# Replacements in an antibody Fv against a PepSY domain-containing protein

The target was a PepSY domain-containing protein from Pseudomonadota.

Target sequence: MKSIKKWSVGTLTLLLLGNASLALAYKGEQYAKEATLTIEQARAVAVKAYPGDIVEEELEHKLGGSGLRYSFDIRANHITHEVEIDAKSGKVLRNERENSNED

Starting Fv, with VH and VL each numbered sequentially: VH: QVQLVQSGGGVVQPRRSLRLSCAASGFTFSSYDMHWVRQAPGKGLEWVAVINLYEDLIYYADSVKGRFTVSRDNSKNTLYLQMNSLRAEDTSVYYCARQDDDDDPSSNFFDNYLTWGQGTLVTVSS VL: QPVLTQPPSASGSPGQRVTISCSGSSSNIGGNSVNWYQQLPGTAPKLLIYSNDKRPSGVPDRFSGSKSGTSASLAISGLQSEDEAVYYCAAWDDGGGTPWVFGGGTKLTVL

In silico complex, binder last:
């Protein structure tokens, strides 16, 4: 009768693409266009500052520096550091052992 | 040359309001976090409020929370402090301050500091 | 109540060396840079030392700063009469939601 199958497929495809386009590759990706550094560049800076495995990452507005930073939790030898990289300058803003009460 | 020129101070009765202004020039105002810091006569420095460059991080000292409002108009390069329900203990010189950042690329350490306006006196007196 | 602890006063004679201490905690001085501000009578504070030990242009090298653990120190050598001022230490505080914390100030008298 009618091409209902064609319309239904087109509608589902658009909805799936719309939902997929809302997914973030990392927490705070919505701020990425404000950054000068990509998260890949920031990861490299952070691991150089504290060699280990990144267990958490975020791009966030935060007071100080340029106002935008990547925050990484990096674990090595049972010690986790919070390493924060200014998303515009690339400067290491923080590299400190994470307090067990502050996670 | 960086300048922060303050205005709006004066003598006011308790429970009244004042608005302080801080006019910025010589830098890109919209790129900086801005602070208010006050100093009661003969006393030390007390941080009052901050507004970030994006206007989405705004914090107050407990002593002024709910009474004071910090705001900015980036099109006019101006920082404001609206002070409501003023009390005698709010008598102070009020400083606006720009959050500065050391741009040395060799530093791995956070190097923020403040650049201060000239201050404006607010006296709350019956 | 200031968050950072400074002696309320200090004194010295011209040509001598004076130090001013500043004590904080792991959430401020322990994890962040220390700044020092000089406040001459009737004026706004002026940056004297930043990043623990760096001097802005125009600040003489007889002013020096240092940090160890949760404490910081300002040293003034070759003391001069124009050094008579109030000196404040300051640091960013990560732990309380209060960005800047200050010492109570040290009144330096030149005898």
């Amino acid at each position: 009768m009618k091409s209902i199958k064609k319309w239904s497929v087109g509608t589902l495809t658009l909805l799936l693409l719309g939902n997929a386009s809302l997914a973030l590759a990392y927490k705070g990706e919505q701020y990425a266009k404000e950054a000068t550094l990509t998260i890949e560049q920031a990861r490299a800076v952070a691991v150089k500052a504290y060699p280990g495995d990144i267990v958490e990452e975020e791009l966030e507005h935060k007071l100080g520096g340029s106002g935008l930073r990547y925050s990484f939790d990096i674990r090595a030898n049972h010690i986790t550091h919070e390493v924060e990289i200014d998303a515009k300058s690339g400067k290491v803003l923080r590299n400190e052992r994470e307090n067990s009460n502050e996670d | 040359q960086v300048q922060l020129v303050q205005s709006g101070g004066g003598v006011v009765q308790p429970r009244r309001s004042l608005r302080l202004s801080c006019a910025a020039s010589g830098f890109t105002f919209s790129s900086y976090d801005m602070h208010w810091v006050r100093q009661a006569p003969g006393k030390g420095l007390e941080w009052v409020a901050v507004i970030n460059l994006y206007e989405d991080l705004i914090y107050y000292a407990d002593s002024v929370k709910g009474r004071f409002t910090v705001s900015r108009d980036n099109s006019k390069n101006t920082l404001y402090l609206q002070m409501n329900s003023l009390r005698a203990e709010d008598t102070s010189v009020y400083y606006c301050a720009r959050q500065d950042d050391d741009d040395d690329p060799s530093s791995n350490f956070f190097d923020n500091y403040l650049t201060w306006g000239q201050g404006t006196l607010v006296t709350v007196s019956s | 109540q200031p968050v950072l602890t400074q002696p309320p006063s200090a004194s010295g004679s011209p040509g001598q060396r004076v130090t001013i201490s500043c004590s904080g905690s792991s959430s401020n001085i322990g994890g962040n840079s220390v700044n020092w501000y000089q406040q001459l009578p009737g004026t706004a504070p002026k940056l004297l030392i930043y990043s623990n030990d760096k001097r802005p242009s125009g600040v003489p090298d007889r002013f020096s700063g240092s940090k160890s653990g949760t404490s910081a120190s300002l040293a003034i050598s070759g003391l001069q009469s124009e050094d008579e001022a109030v000196y404040y230490c300051a640091a960013w505080d990560d732990g309380g939601g209060t960005p800047w914390v200050f010492g109570g100030g040290t009144k330096l008298t030149v005898l």

Every structure here was modeled, and every binding outcome was predicted from a modeled interface rather than measured.

## VH Asp56Gly

The VH Asp56Gly design was predicted to bind far more weakly than its parent, the starting Fv. In CDR-H2, the aspartate had rested against target His61 and hydrogen-bonded to it. Glycine left no side chain for either role, which may explain why no reliable pose emerged.

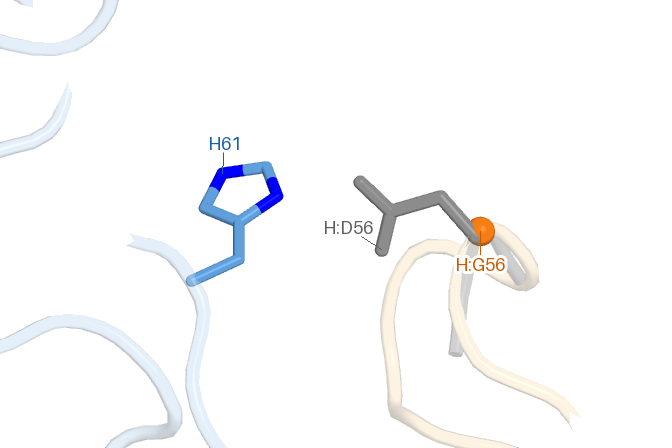
VH Asp56Gly overlaid on the parent's pose, with the old residue gray, the new one orange and target His61 blue. In every panel, a dashed line is a polar contact in that particular model; the discussion ignores those that don't recur across predictions.

## VH Leu53Glu

Predicted binding was greatly reduced by VH Leu53Glu. This CDR-H2 leucine had only grazed target Ser66, Gly67 and Lys88, and the variant could not be placed confidently. Such light contacts did not explain the loss, though the site may tolerate charge poorly.

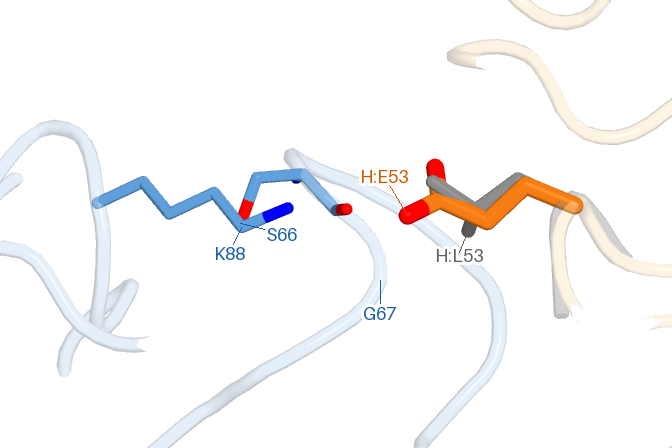
VH Leu53Glu overlaid on the parent's pose, with target Ser66, Gly67 and Lys88.

## VH Leu53Met

VH Leu53Met left predicted binding essentially unchanged, and leucine stayed. Methionine still brushed target Ser66 and Lys88. Set beside the glutamate result, this suggested that hydrophobic character mattered more here than exact shape.

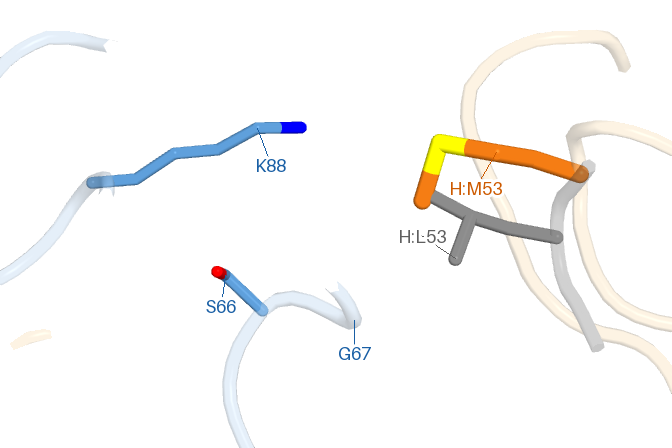
VH Leu53Met beside target Ser66, Gly67 and Lys88.

## VH Leu57Thr

With VH Leu57Thr, the design ranked worse. The CDR-H2 leucine had lain across target His61, Lys62 and Leu63. The shorter, more polar threonine probably could not cover that stretch, although its pose was too uncertain to tell.

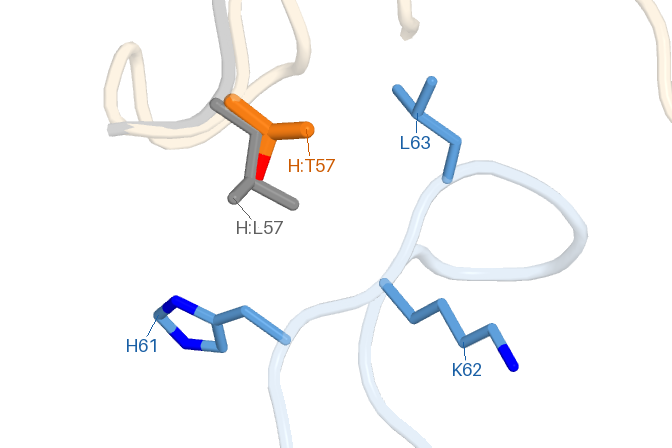
VH Leu57Thr with target His61, Lys62 and Leu63.

## VH Tyr54Gly

The replacement VH Tyr54Gly sharply reduced predicted binding. This CDR-H2 tyrosine had hydrogen-bonded to target Glu34 and Lys88 while leaning against Glu34 and His61. No dependable pose was found, plausibly because glycine removed both a broad ring and a polar tip.

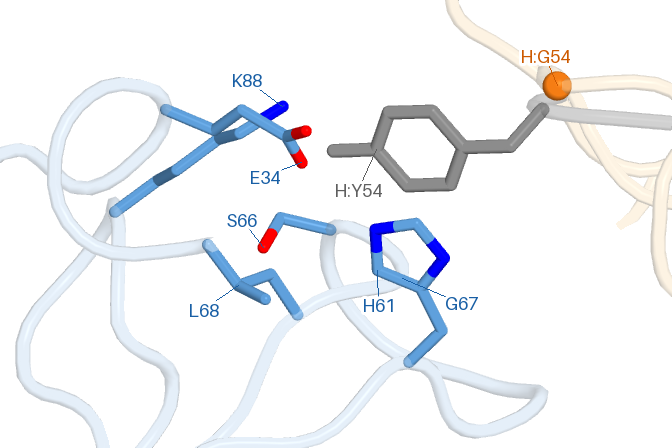
VH Tyr54Gly overlaid on the parent's pose, with target residues including Glu34, His61 and Lys88.

## VH Phe109Gly

The VH Phe109Gly design was predicted to bind more tightly and became the parent. In CDR-H3, phenylalanine had merely skimmed target Lys91 and Val92. Glycine used its backbone to hydrogen-bond to Lys91 and to the backbone of Val92. Less bulk and more flexibility probably let the two main chains meet.

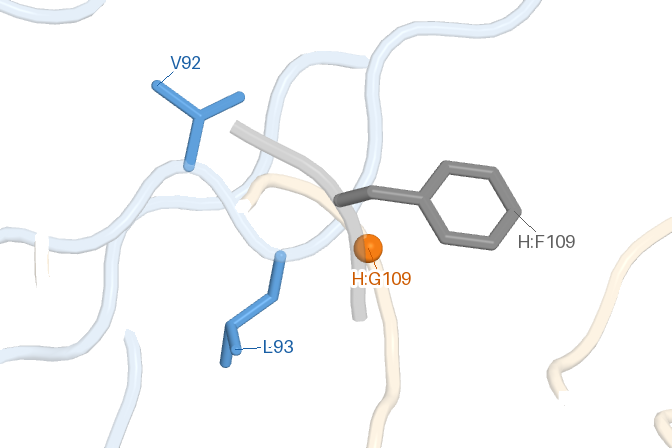
VH Phe109Gly beside target Val92 and Leu93.

## VH Ser31Asp

VH Ser31Asp ranked about level with the parent and was not kept. Neither residue at this CDR-H1 position made lasting contact with the target, so the added charge had no evident partner.

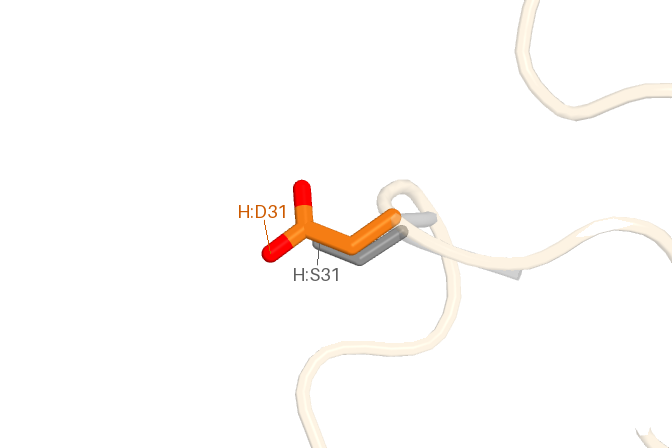
VH Ser31Asp, with no target residue near enough to draw.

## VH Phe110Ile

Predicted binding improved greatly with VH Phe110Ile, which was carried forward. The parent's CDR-H3 phenylalanine had sat against target Gly64 alone, whereas isoleucine also reached target Leu93. Elsewhere, VH Asp101 gained a hydrogen bond to the backbone of target Ser66, and VL Trp92 met Gly64. The compact, branched side chain seemed to let neighboring residues settle closer.

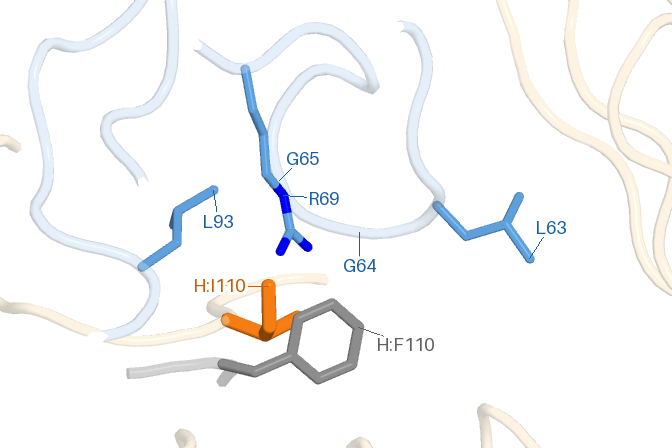
VH Phe110Ile among target Leu63, Gly64, Gly65, Arg69 and Leu93.

## VH Asp101Thr

VH Asp101Thr made no appreciable difference to predicted binding, so aspartate remained. That CDR-H3 residue had contacted target Gly65 and bonded to the Ser66 backbone, but lay near the like-charged target Asp86. Threonine only brushed Gly65. Relief from repulsion may have offset the lost contacts.

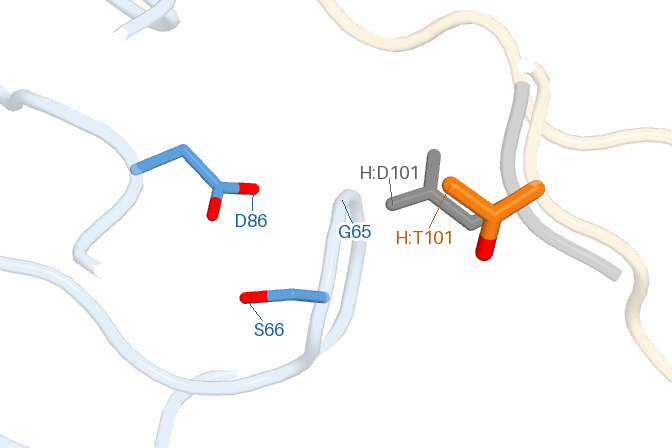
VH Asp101Thr with target Gly65, Ser66 and Asp86.

## VH Asp111Glu

Predicted binding held steady with VH Asp111Glu, which was not adopted. Both acids formed a salt bridge from CDR-H3 to target Lys91, whose flexible side chain presumably accommodated the extra methylene.

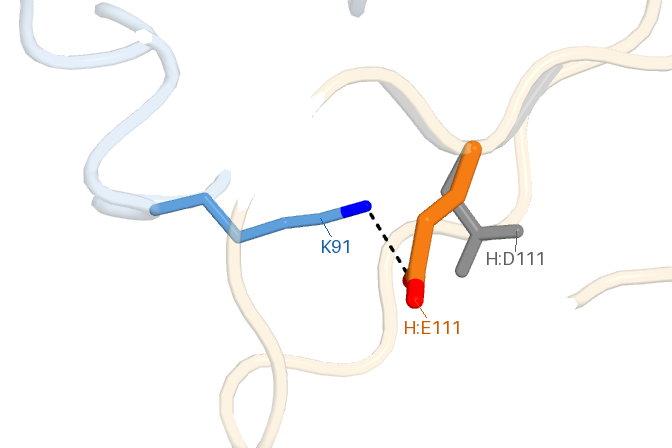
VH Asp111Glu beside target Lys91.

## VH Leu57Tyr

VH Leu57Tyr ranked far worse than the parent. Tyrosine kept leucine's contacts with target Lys62 and Leu63 but traded His61 for Gly67. VH Asp101 also lost its bond to target Ser66, and VH Ile110 left target Leu93. Together with threonine, this pointed to a need for a medium-sized hydrophobic residue.

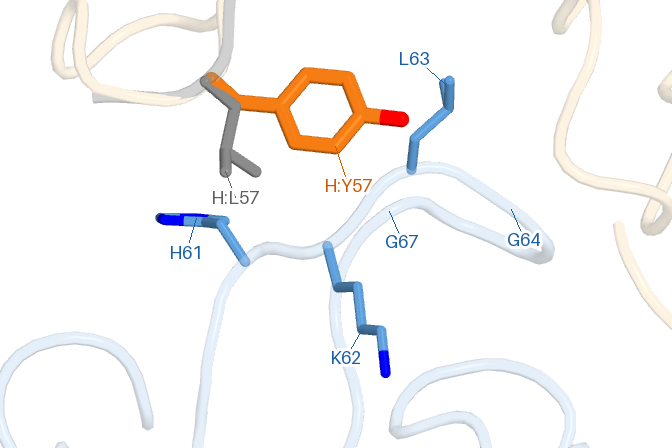
VH Leu57Tyr near target His61, Lys62, Leu63 and Gly67, with the parent overlaid on the new pose.

## VH Asn112Leu

The VH Asn112Leu design was predicted to bind more weakly. In CDR-H3, asparagine's hydrogen bond to the backbone of target Gly65 gave way to packing against Gly64. VH Tyr54 gained a bond to target Lys88, but the VH Asp102 backbone lost one to target Lys91. A small polar amide apparently suited this glycine-rich loop better.

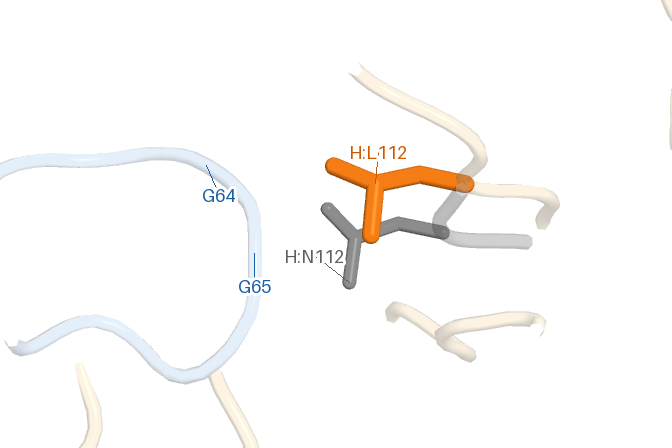
VH Asn112Leu with target Gly64 and Gly65.

## VH Asn112Tyr

VH Asn112Tyr greatly reduced predicted binding. Yet tyrosine kept the bond to target Gly65, added others to the Leu63 backbone and Arg69, and pressed against Gly64 and Gly65. VH Tyr54 gained a bond to target Lys88, while VH Asp101 lost its bond to target Ser66. The contacts did not account for so large a drop; fitting a bigger residue may have strained the loop.

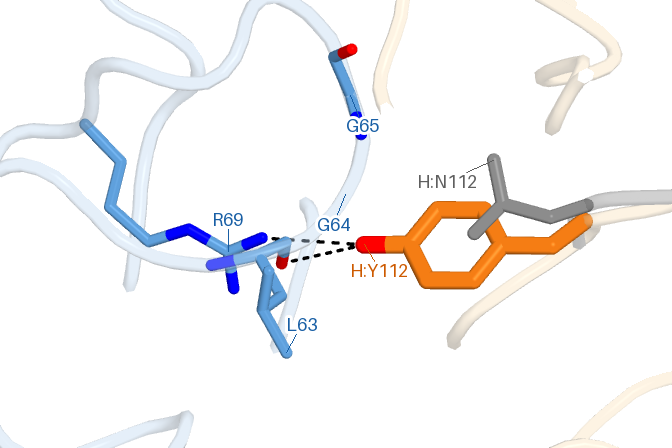
VH Asn112Tyr near target Leu63, Gly64, Gly65 and Arg69, with the parent overlaid on the new pose.

## VH Asn108Tyr

VH Asn108Tyr improved predicted binding and joined Gly109 and Ile110 in the parent's CDR-H3. Asparagine had rested on target Val92. Tyrosine kept that contact, extended along target Arg94 and hydrogen-bonded to the backbone of target Asn95. Its ring and hydroxyl probably supplied reach that asparagine lacked.

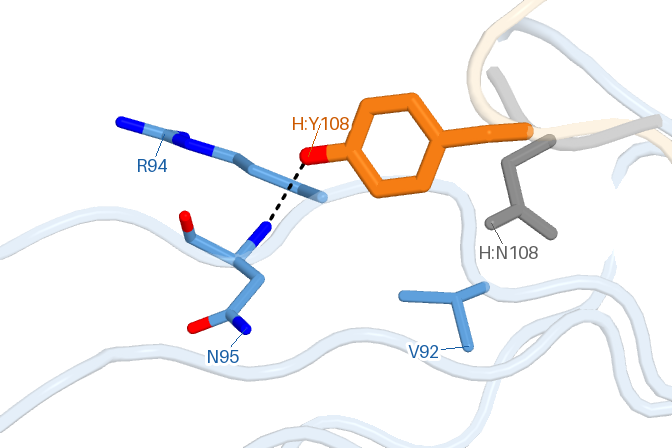
VH Asn108Tyr alongside target Val92, Arg94 and Asn95.

## VL Gly31Arg

With VL Gly31Arg, predicted binding was about the same, and the parent stood. The CDR-L1 glycine had no persistent target contact. Arginine formed a salt bridge with target Glu96, and VL Asp94 no longer lay near that like charge. The cost of ordering and desolvating arginine may have canceled these benefits.

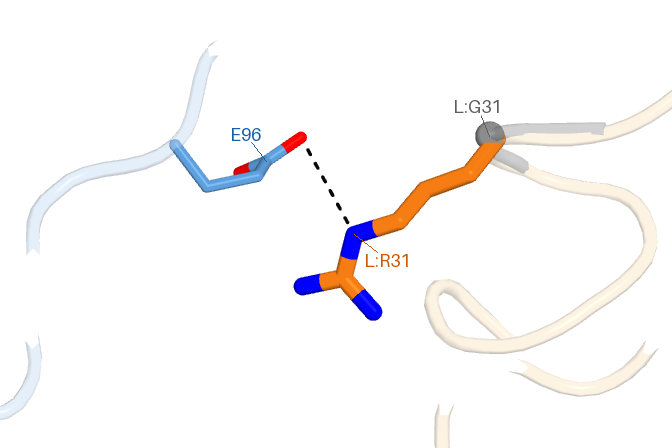
VL Gly31Arg beside target Glu96.

## VH Ile110Leu

The design carrying VH Ile110Leu ranked worse. Leucine touched target Gly64 and Leu93 as isoleucine had, and the VH Gly109 backbone regained a bond to target Lys91, so the contacts offered no explanation. Isoleucine's advantage over both leucine and phenylalanine suggested that branching near the backbone fitted best.

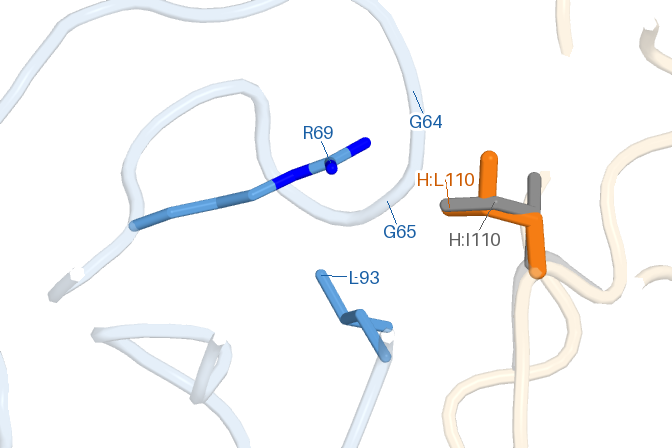
VH Ile110Leu among target Gly64, Gly65, Arg69 and Leu93.

## VH Val50Tyr

Much weaker binding was predicted for VH Val50Tyr, in CDR-H2. Both residues contacted target Leu63, but with tyrosine present, Leu63 met VL Pro99 and parted from VH Leu57. The large ring probably crowded the pocket around that target leucine.

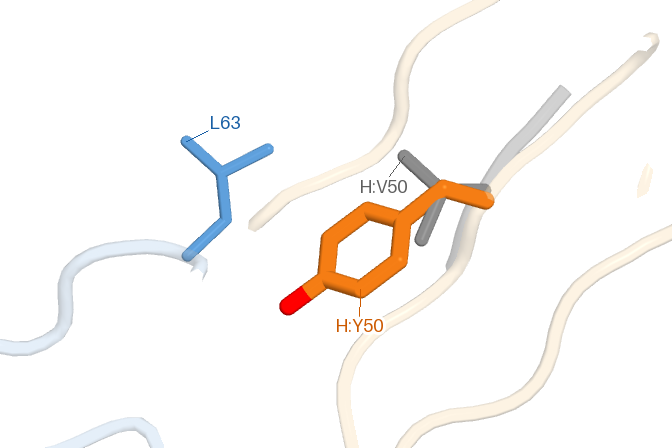
VH Val50Tyr with target Leu63.

## VL Trp92Ile

VL Trp92Ile ranked far worse. The CDR-L3 tryptophan had covered target Leu63 and Gly64, whereas isoleucine made no sustained contact. Packing also lapsed between VH Asp56 and target His61 and between VH Ile110 and target Leu93, as did the VH Asp102 backbone bond to target Lys91. The broad indole likely steadied the wider interface.

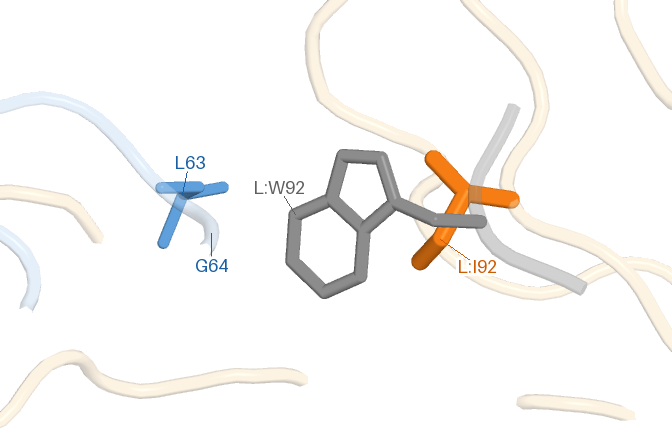
VL Trp92Ile with target Leu63 and Gly64.

## The final design and what the predictions favored

The best design combined VH Asn108Tyr, Phe109Gly and Phe110Ile, and was predicted to bind far more tightly than the starting Fv, with a confidently modeled interface.

Final sequence: VH: QVQLVQSGGGVVQPRRSLRLSCAASGFTFSSYDMHWVRQAPGKGLEWVAVINLYEDLIYYADSVKGRFTVSRDNSKNTLYLQMNSLRAEDTSVYYCARQDDDDDPSSYGIDNYLTWGQGTLVTVSS VL: QPVLTQPPSASGSPGQRVTISCSGSSSNIGGNSVNWYQQLPGTAPKLLIYSNDKRPSGVPDRFSGSKSGTSASLAISGLQSEDEAVYYCAAWDDGGGTPWVFGGGTKLTVL

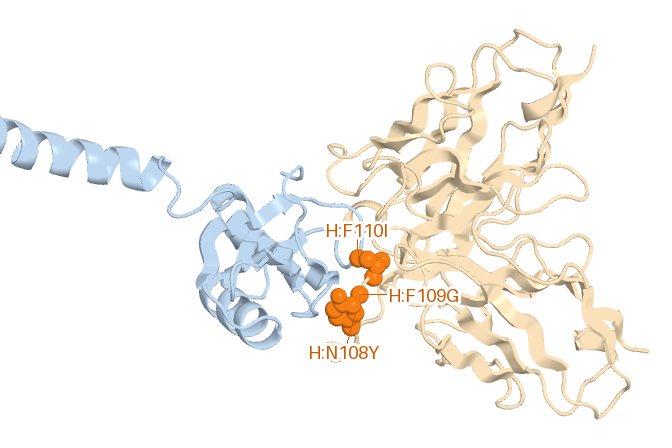
The final complex, with the target pale blue, the Fv pale orange and the replacements at VH 108, 109 and 110 as orange spheres.

Along target Val92 to Asn95, the predictions favored a hydrogen-bonding aromatic at VH 108, glycine for backbone pairing at VH 109 and isoleucine at VH 110. Either acid served at VH 111 opposite target Lys91, while the small, polar VH Asn112 suited the backbone of target Gly65.

Around target His61 to Gly64, they favored keeping a compact VH Val50, a medium hydrophobic VH Leu57 and a broad VL Trp92, which surrounded target Leu63 together with the untested VH Tyr59. VH Tyr54 and Asp56 supplied both packing and hydrogen bonds, to target Glu34 and His61 respectively.

The predictions argued against stripping those side chains, placing an acid at VH 53, or adding bulk at VH 50, 57 or 112. Extra contacts alone were an unreliable guide to tighter predicted binding.